The target was an acyl carrier protein from Nonomuraea, or possibly one domain of it. The site was a mostly helical surface, with hydrophobic side chains bordered by acidic ones, and the binder was a 68-residue minibinder. All the structures and changes in binding here came from computation, not experiment.

The target's sequence was: MREASASVRIELESLLGHEIASPSPDVRLFEDLALDSTSLLELLMNLEDNVGIEVDPDEISAEVFATIGSLTDYVEKCLARKTA

The starting binder's sequence was: SDERQKRWLKIILQLARIFLSAAKAKGGEEERKKGREVYEKLLSIAESYSKFEEFKEDFEEIYKEYLN

A model of the two together, with the target as the first chain:
Amino acid sequence: MREASASVRIELESLLGHEIASPSPDVRLFEDLALDSTSLLELLMNLEDNVGIEVDPDEISAEVFATIGSLTDYVEKCLARKTA
Amino acid sequence: SDERQKRWLKIILQLARIFLSAAKAKGGEEERKKGREVYEKLLSIAESYSKFEEFKEDFEEIYKEYLN
């Protein structure tokens, strides 16, 4: 979903303090963007607060946070289960 | 609410597991030191929650499992 991709990019750039030059789905959050654990926690909090998703702790795994693409897929999953 | 706090405490616990497991898998003194620093930062955040007491033993258990 384009909304999830834009939301993830916005929140990532806010945390990094700069724009991501080549924001492909294959960009790795830790190896390429140098995120750390507290930044990841803050990212999830910002996604809940600003995008309105509800993160499920049972779904948290290293695979979810591997790349921009995998995080976007997770956010799409969360958005799909929101009731409007 | 209490349930929101518990959910976030569970999220923080799972993040701690992920980073500690990665540090253990990489091995070496520098990676273990980074893992301890990550754990301590996440624990400090968890301790700020009023419901932290219910999760205290869970945090201690993962520390022993991965970095002890």

At the outset, the binder's first helix laid Ile11, Leu15, Ile18 and Phe19 across target residues including Phe30, Leu40, Leu41, Pro57 and Ile60. The binder's Arg4, Arg7 and Trp8 met the target's Glu48, and its second helix rested by target Ser37, Thr38 and Leu41. Each round mutated the best design so far, which I'll call the reference.

Round one introduced glutamine 14 to glutamate and lysine 41 to aspartate, and produced a predicted gain in binding. Glu14 lay against target Ile60 just as the glutamine had, while the binder's shorter Asp41 mostly let go of target Thr38. Those contacts didn't explain the gain, but both mutations went forward in the new reference.

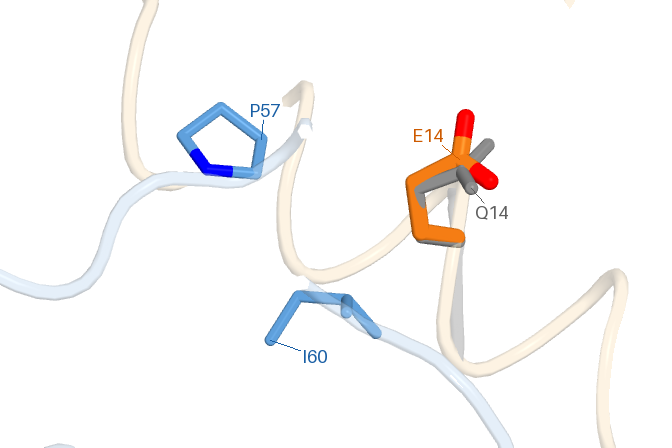
Glutamine 14 to glutamate near target Pro57 and Ile60, with the old side chain gray, the new one orange and the target's residues blue. Throughout, dashed lines are the polar contacts of just the one model drawn; a bond that most other predictions lack is treated as absent in the text.

In round two, the binder with arginine 4 to lysine, phenylalanine 19 to leucine, leucine 42 to arginine and isoleucine 45 to alanine was a far weaker predicted hit than the reference. Lys4 lost the salt bridges to target Glu48 and Asp49, and Leu19 no longer reached target Leu40. On the second helix, Arg42 only brushed the target and Ala45 lost touch. Charge pairing and packing had suffered together, and the reference stayed.

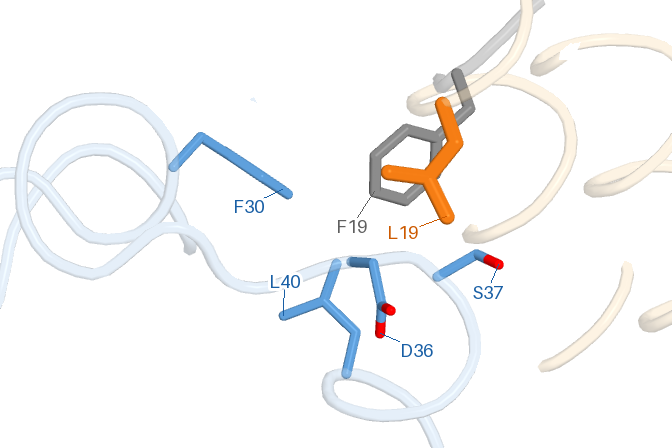
Phenylalanine 19 to leucine beside target Phe30, Ser37 and Leu40.

Round three was arginine 7 to methionine, isoleucine 18 to glutamate and isoleucine 45 to aspartate, and the computed call was far worse. Met7 still touched target Pro57, but gave up the salt bridge to Glu48 and the hydrogen bond to Val55's backbone. Glu18 lost target Ile60 and Ala62. The binder's Asp45 put a charge against target Leu41, probably a poor trade for a hydrophobic side chain.

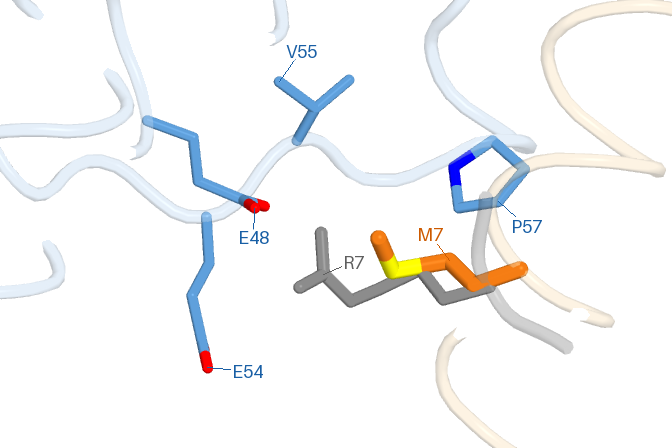
Arginine 7 to methionine beside target Glu48, Val55 and Pro57.

In round four, glutamate 14 to arginine, leucine 15 to lysine and valine 38 to proline produced a large loss in modelled binding. Arg14 gained a hydrogen bond to the backbone of target Ile60, but Lys15 abandoned target Leu40 and Leu41, a greasy surface with little to offer a charge. Pro38 made scant contact, like the valine before it, and may have strained the binder's helix.

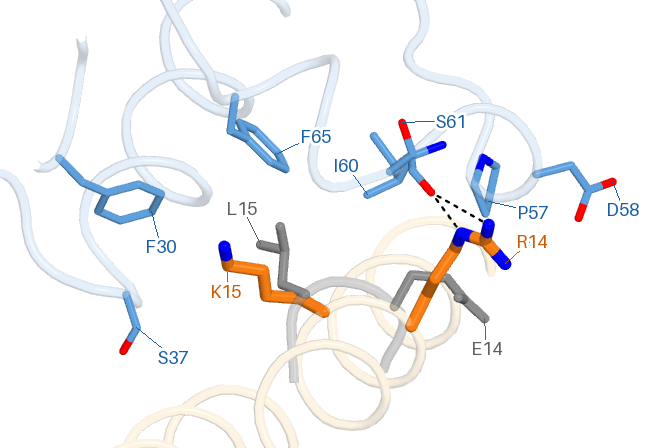
Leucine 15 to lysine and glutamate 14 to arginine near target Ile60 and Phe65.

Round five's binder carried tryptophan 8 to valine, isoleucine 11 to tyrosine, valine 38 to tyrosine and leucine 42 to asparagine, and was predicted to be a much weaker hit. Both tyrosines added packing and hydrogen bonds, Tyr11 reaching target Glu48 and Tyr38 reaching target Asp36, while Asn42 bonded to target Ser37. But little Val8 only grazed the target's Leu41 and Met45, which tryptophan had covered. Extra contacts, you see, were no guarantee of a better design.

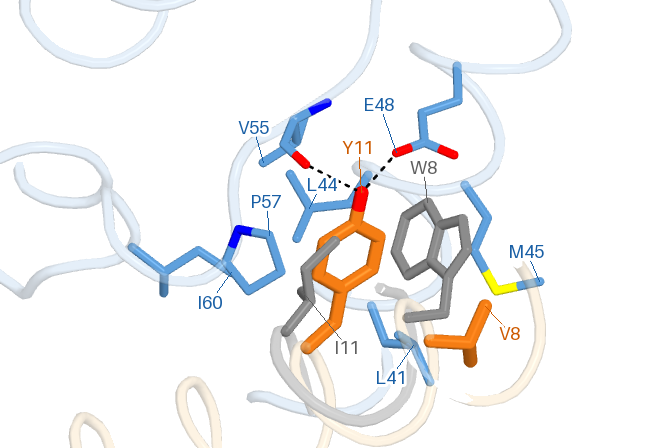
Isoleucine 11 to tyrosine and tryptophan 8 to valine near target Leu41, Met45 and Glu48.

For round six, tryptophan 8 to histidine with leucine 15 to methionine, the predicted call was worse. His8 kept a hydrogen bond to target Glu48 but lost target Leu41 and Leu44, while Met15 kept the leucine's partners. I'd suspect that histidine gave up packing without gaining a salt bridge in return.

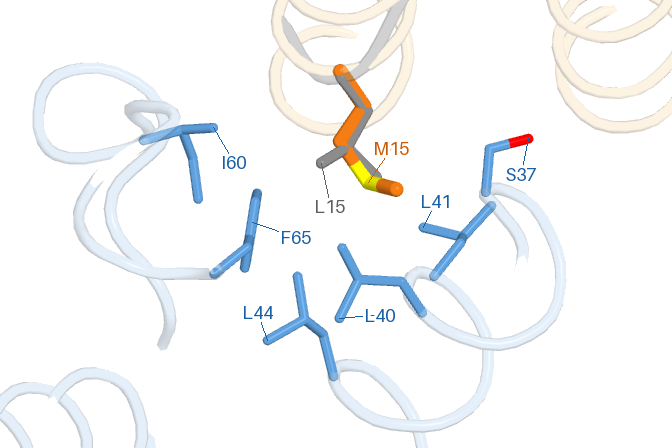
Leucine 15 to methionine among target Leu40, Leu41 and Phe65.

In round seven, arginine 7 to glutamine and glutamate 14 to methionine produced a loss in expected binding. Met14 simply took over the contact with target Ile60. Gln7 hydrogen-bonded to target Glu54 but lost Glu48 and the Val55 backbone, suggesting that a neutral amide couldn't replace arginine's charge and reach.

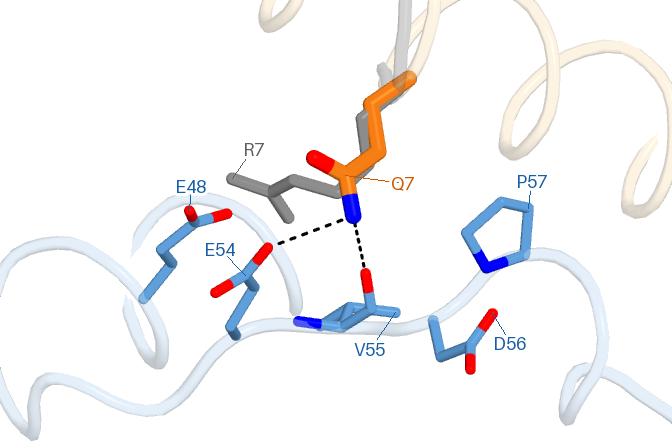
Arginine 7 to glutamine beside target Glu48, Glu54 and Val55.

Round eight's binder, with isoleucine 18 to alanine and aspartate 41 to tyrosine, was a weaker hit in the prediction. Tyr41 settled against target Thr38, but Ala18 lost target Ile60 and hardly reached Ser61 and Ala62. A methyl group was probably too small to cover that patch.

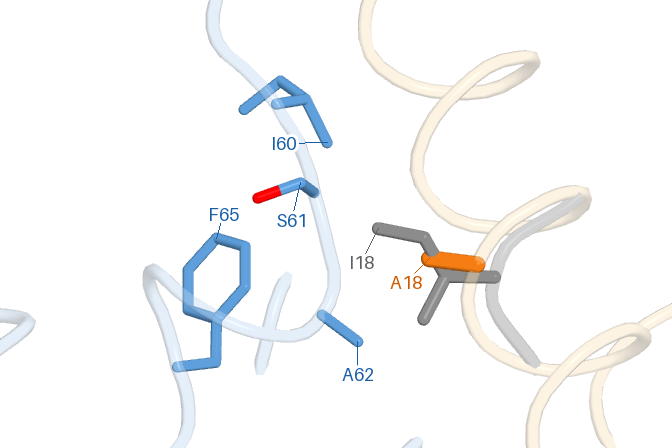
Isoleucine 18 to alanine beside target Ile60, Ser61 and Ala62.

Round nine paired arginine 4 to alanine with isoleucine 18 to arginine, and the modelled call was far worse. Ala4 had no charge to offer target Glu48 and Asp49. Arg18 hydrogen-bonded to the backbone of target Ile60, but stopped packing against that residue and Ala62, so both ends of the helix's binding face had given something up.

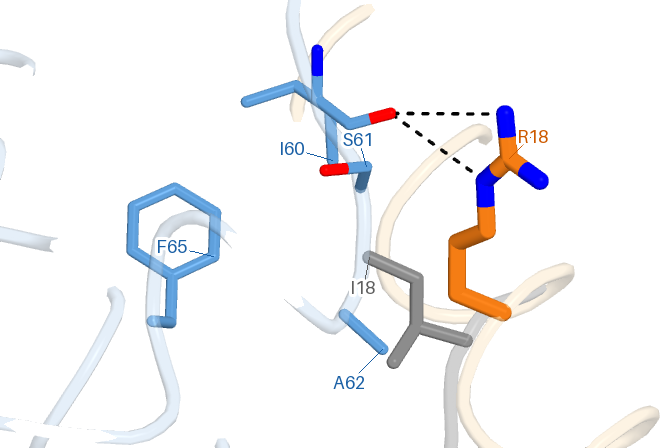
Isoleucine 18 to arginine beside target Ile60, Ser61 and Ala62.

In round ten, arginine 4 to tyrosine and arginine 7 to glutamine produced a predicted loss in binding. Tyr4 only skimmed target Glu48. This time Gln7 held on to the backbone of target Val55, but the salt bridges from both positions were gone, which again pointed to the value of positive charge there.

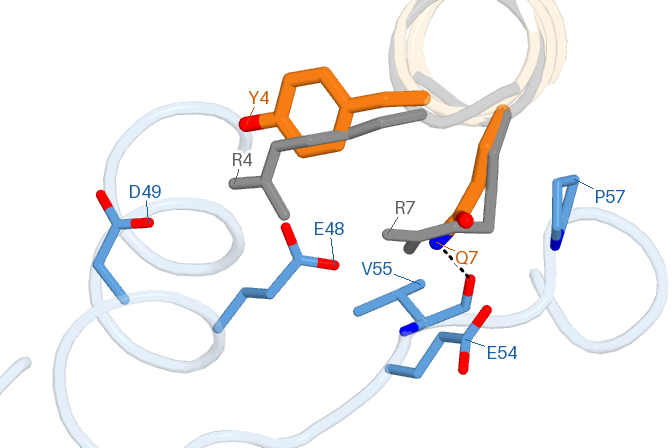
Arginine 7 to glutamine and arginine 4 to tyrosine near target Glu48, Asp49 and Val55.

In round eleven, the binder with tryptophan 8 to arginine, isoleucine 18 to leucine and lysine 33 to glutamate was a stronger predicted hit. Arg8, like histidine earlier, lost target Leu41 and Leu44 and kept Met45, but it also formed salt bridges with Glu48 and Asp49, plausibly repaying the lost packing. Leu18 held target Ser61 and Ala62, while the binder's Leu15 picked up Ile60 and released Phe65. Position 33 stayed off the interface. The credit couldn't be divided, and all three mutations entered the new reference.

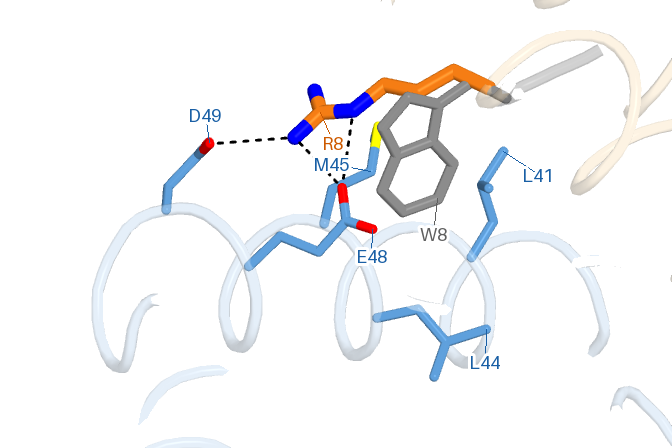
Tryptophan 8 to arginine beside target Met45, Glu48 and Asp49.

Round twelve was leucine 18 to phenylalanine, phenylalanine 19 to tyrosine and tyrosine 49 to phenylalanine, and the computed call was far worse. Phe18 lost target Ser61, Tyr19 lost target Leu40, and the binder's loop residue 49 lost its faint touch on target Met45. These were modest shifts for so large a drop; perhaps the added bulk at 18 and 19 fitted poorly.

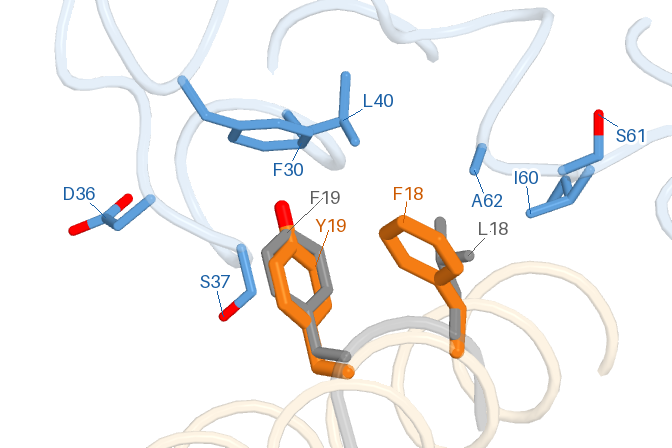
Phenylalanine 19 to tyrosine and leucine 18 to phenylalanine near target Phe30, Leu40 and Ala62.

In round thirteen, leucine 15 to tryptophan and aspartate 41 to threonine produced a large predicted loss. Thr41 made firmer contact with target Thr38, and Trp15 spread onto target Ser37, Leu44 and Phe65. Yet the binder's Arg7 lost its backbone hydrogen bond, and its Ile12 and Phe19 lost packing, as though the big ring had pushed the helix out of place.

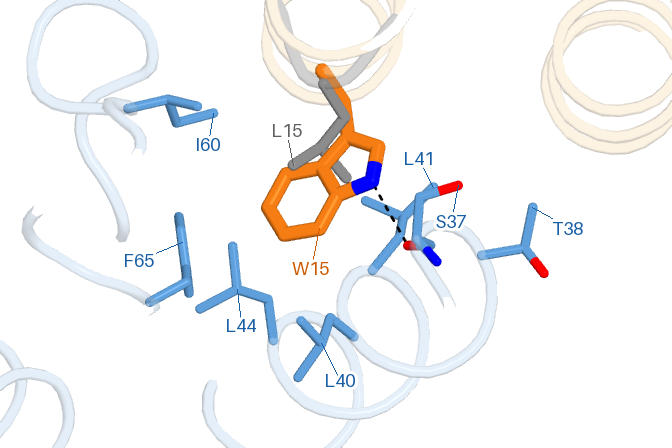
Leucine 15 to tryptophan among target Ser37, Leu40, Leu44 and Phe65.

Round fourteen's binder, with isoleucine 11 to phenylalanine, glutamate 14 to tyrosine and isoleucine 45 to lysine, was modelled as a far weaker hit. Phe11 extended to target Glu48 and Tyr14 hydrogen-bonded to target Asp58, while Lys45 lost target Thr38. As with tyrosine at 11, the binder's Arg7 lost the Val55 backbone, hinting that a ring there crowded it.

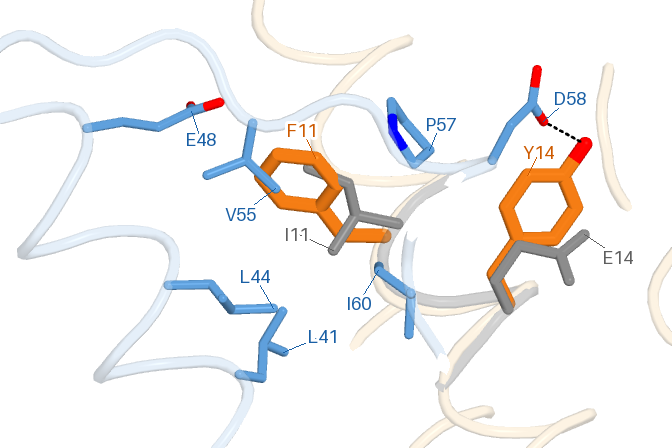
Isoleucine 11 to phenylalanine and glutamate 14 to tyrosine near target Glu48, Val55 and Asp58.

Round fifteen combined arginine 7 to histidine, isoleucine 12 to leucine, leucine 15 to tyrosine and aspartate 41 to proline, and the predicted call was far worse. His7 lost the salt bridges to target Glu48 and Glu54. Tyr15 gained backbone hydrogen bonds but left target Ile60, and may, like tryptophan, have been too bulky. Leu12 and Pro41 kept their predecessors' contacts, though proline is an awkward guest in a helix.

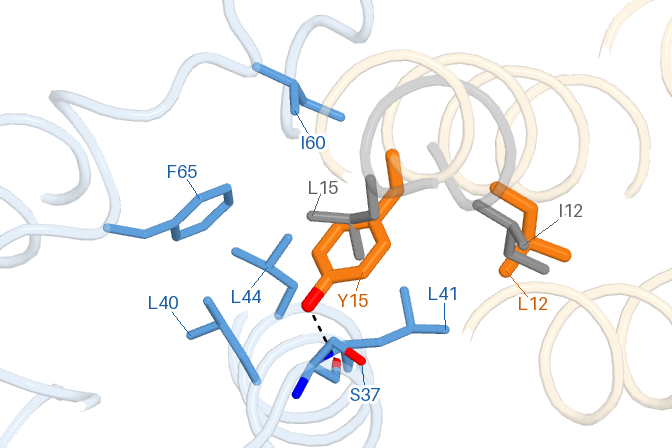
Leucine 15 to tyrosine and isoleucine 12 to leucine near target Ser37, Leu41 and Ile60.

In round sixteen, arginine 7 to lysine, isoleucine 11 to valine, leucine 42 to phenylalanine and isoleucine 45 to valine produced a loss in computed binding. Val11 kept its partners, Phe42 added target Leu41, and Val45 swapped target Thr38 for Met45. Lys7 still paired with target Glu54 but lost Glu48 and the Val55 backbone. Arginine's branched tip, able to engage several partners at once, seemed to matter beyond its charge.

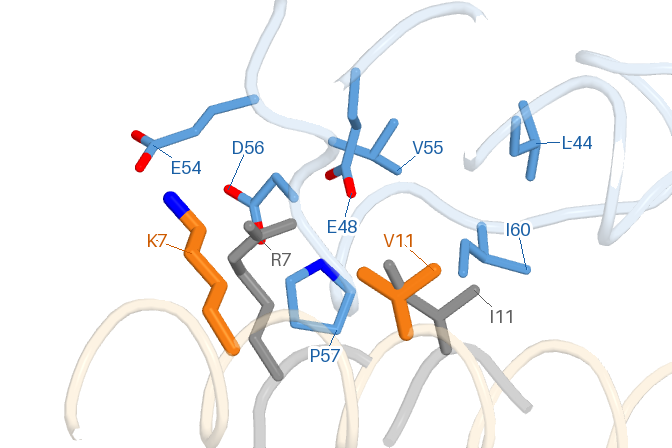
Isoleucine 11 to valine and arginine 7 to lysine near target Glu48, Glu54 and Val55.

In round seventeen, the binder with leucine 15 to isoleucine, alanine 16 to leucine, glycine 35 to alanine and tyrosine 63 to arginine was predicted to be a stronger hit. Ile15 kept target Leu40 and Leu41 and traded Ile60 for Ser37. The other mutations made no lasting contact with the target, although alanine in place of glycine might have steadied the second helix. The contacts left the cause open, and all four went into the new reference.

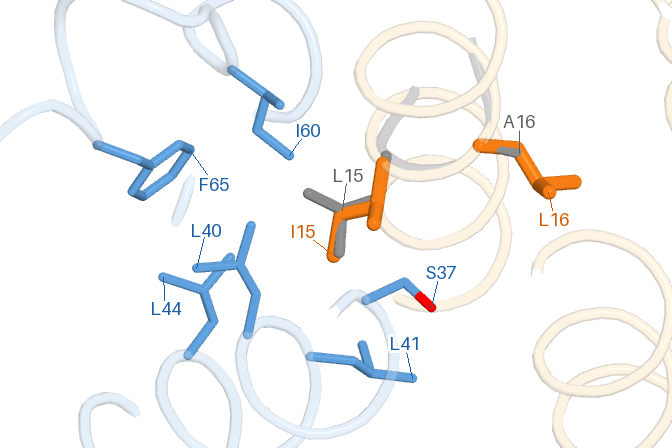
Leucine 15 to isoleucine and alanine 16 to leucine, with target Ser37, Leu40 and Leu41.

For round eighteen, glutamate 14 to valine, phenylalanine 19 to threonine and valine 38 to glutamine, the modelled call was far worse. Val14 and Gln38 kept the old contacts. Thr19, however, lost target Phe30 and Asp36, which made the missing aromatic ring the likeliest cause.

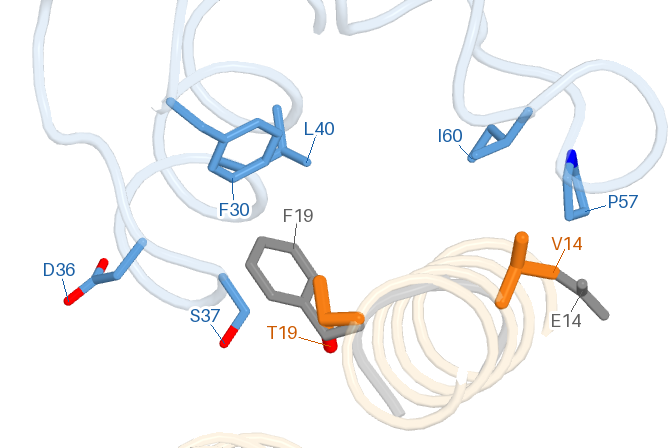
Phenylalanine 19 to threonine and glutamate 14 to valine, with target Phe30, Asp36 and Ile60.

In round nineteen, arginine 7 to histidine, glutamate 14 to isoleucine, isoleucine 15 to histidine and phenylalanine 19 to serine produced a large loss in predicted binding. Ile14 kept its contacts, but His7 again gave up the salt bridges. His15 and Ser19 both hydrogen-bonded to target Ser37 while losing target Leu40 and Phe30, respectively. Polar bonds apparently couldn't replace that hydrophobic cover.

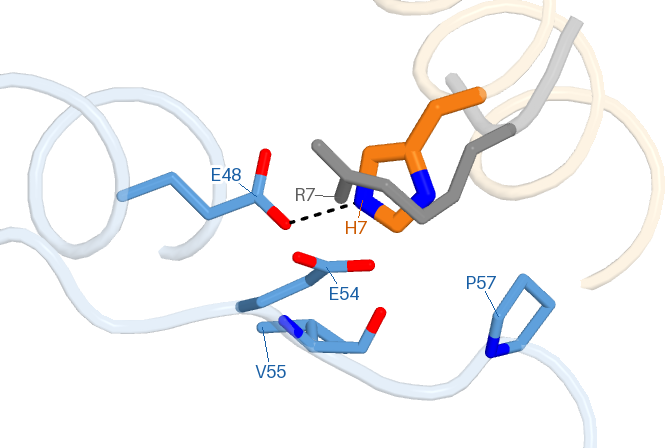
Arginine 7 to histidine beside target Glu48, Glu54 and Val55.

So the best design overall was the one from round seventeen, which carried the mutations of rounds one, eleven and seventeen. It was predicted to bind far better than the start, with a confidently modelled interface.

Its sequence was: SDERQKRRLKIILEILRLFLSAAKAKGGEEEREKAREVYEDLLSIAESYSKFEEFKEDFEEIRKEYLN

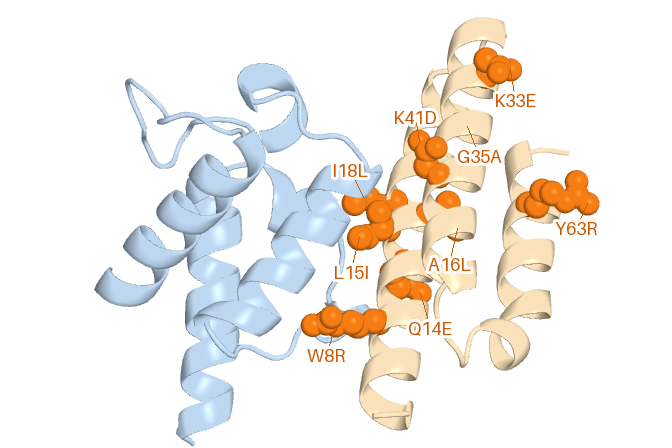
The whole final complex, with the target pale blue, the binder pale orange and side chains that differ from the start as orange spheres.

What, then, did this target want? Mutations always came in groups, so each preference was an inference. The predictions favored arginines at binder positions 4, 7 and 8, facing the target's Glu48, Asp49 and Glu54, with Arg7 also holding the backbone of Val55. They favored medium-sized aliphatic side chains along the same helix: isoleucine at 11 over target Val55, Pro57 and Ile60, isoleucine or leucine at 15 over Leu40 and Leu41, and leucine or isoleucine at 18 by Ser61 and Ala62. They also favored phenylalanine at 19 against target Phe30, with the binder's Val38, Leu42 and Ile45 in support around target Ser37, Thr38 and Leu41.

The things to avoid, on these predictions, were replacing Arg4 or Arg7, even with lysine, shrinking the side chains at 18 or 19, putting charges at 15, 18 or 45, and placing aromatic rings at 11, 15 or 18, however many new contacts they offered.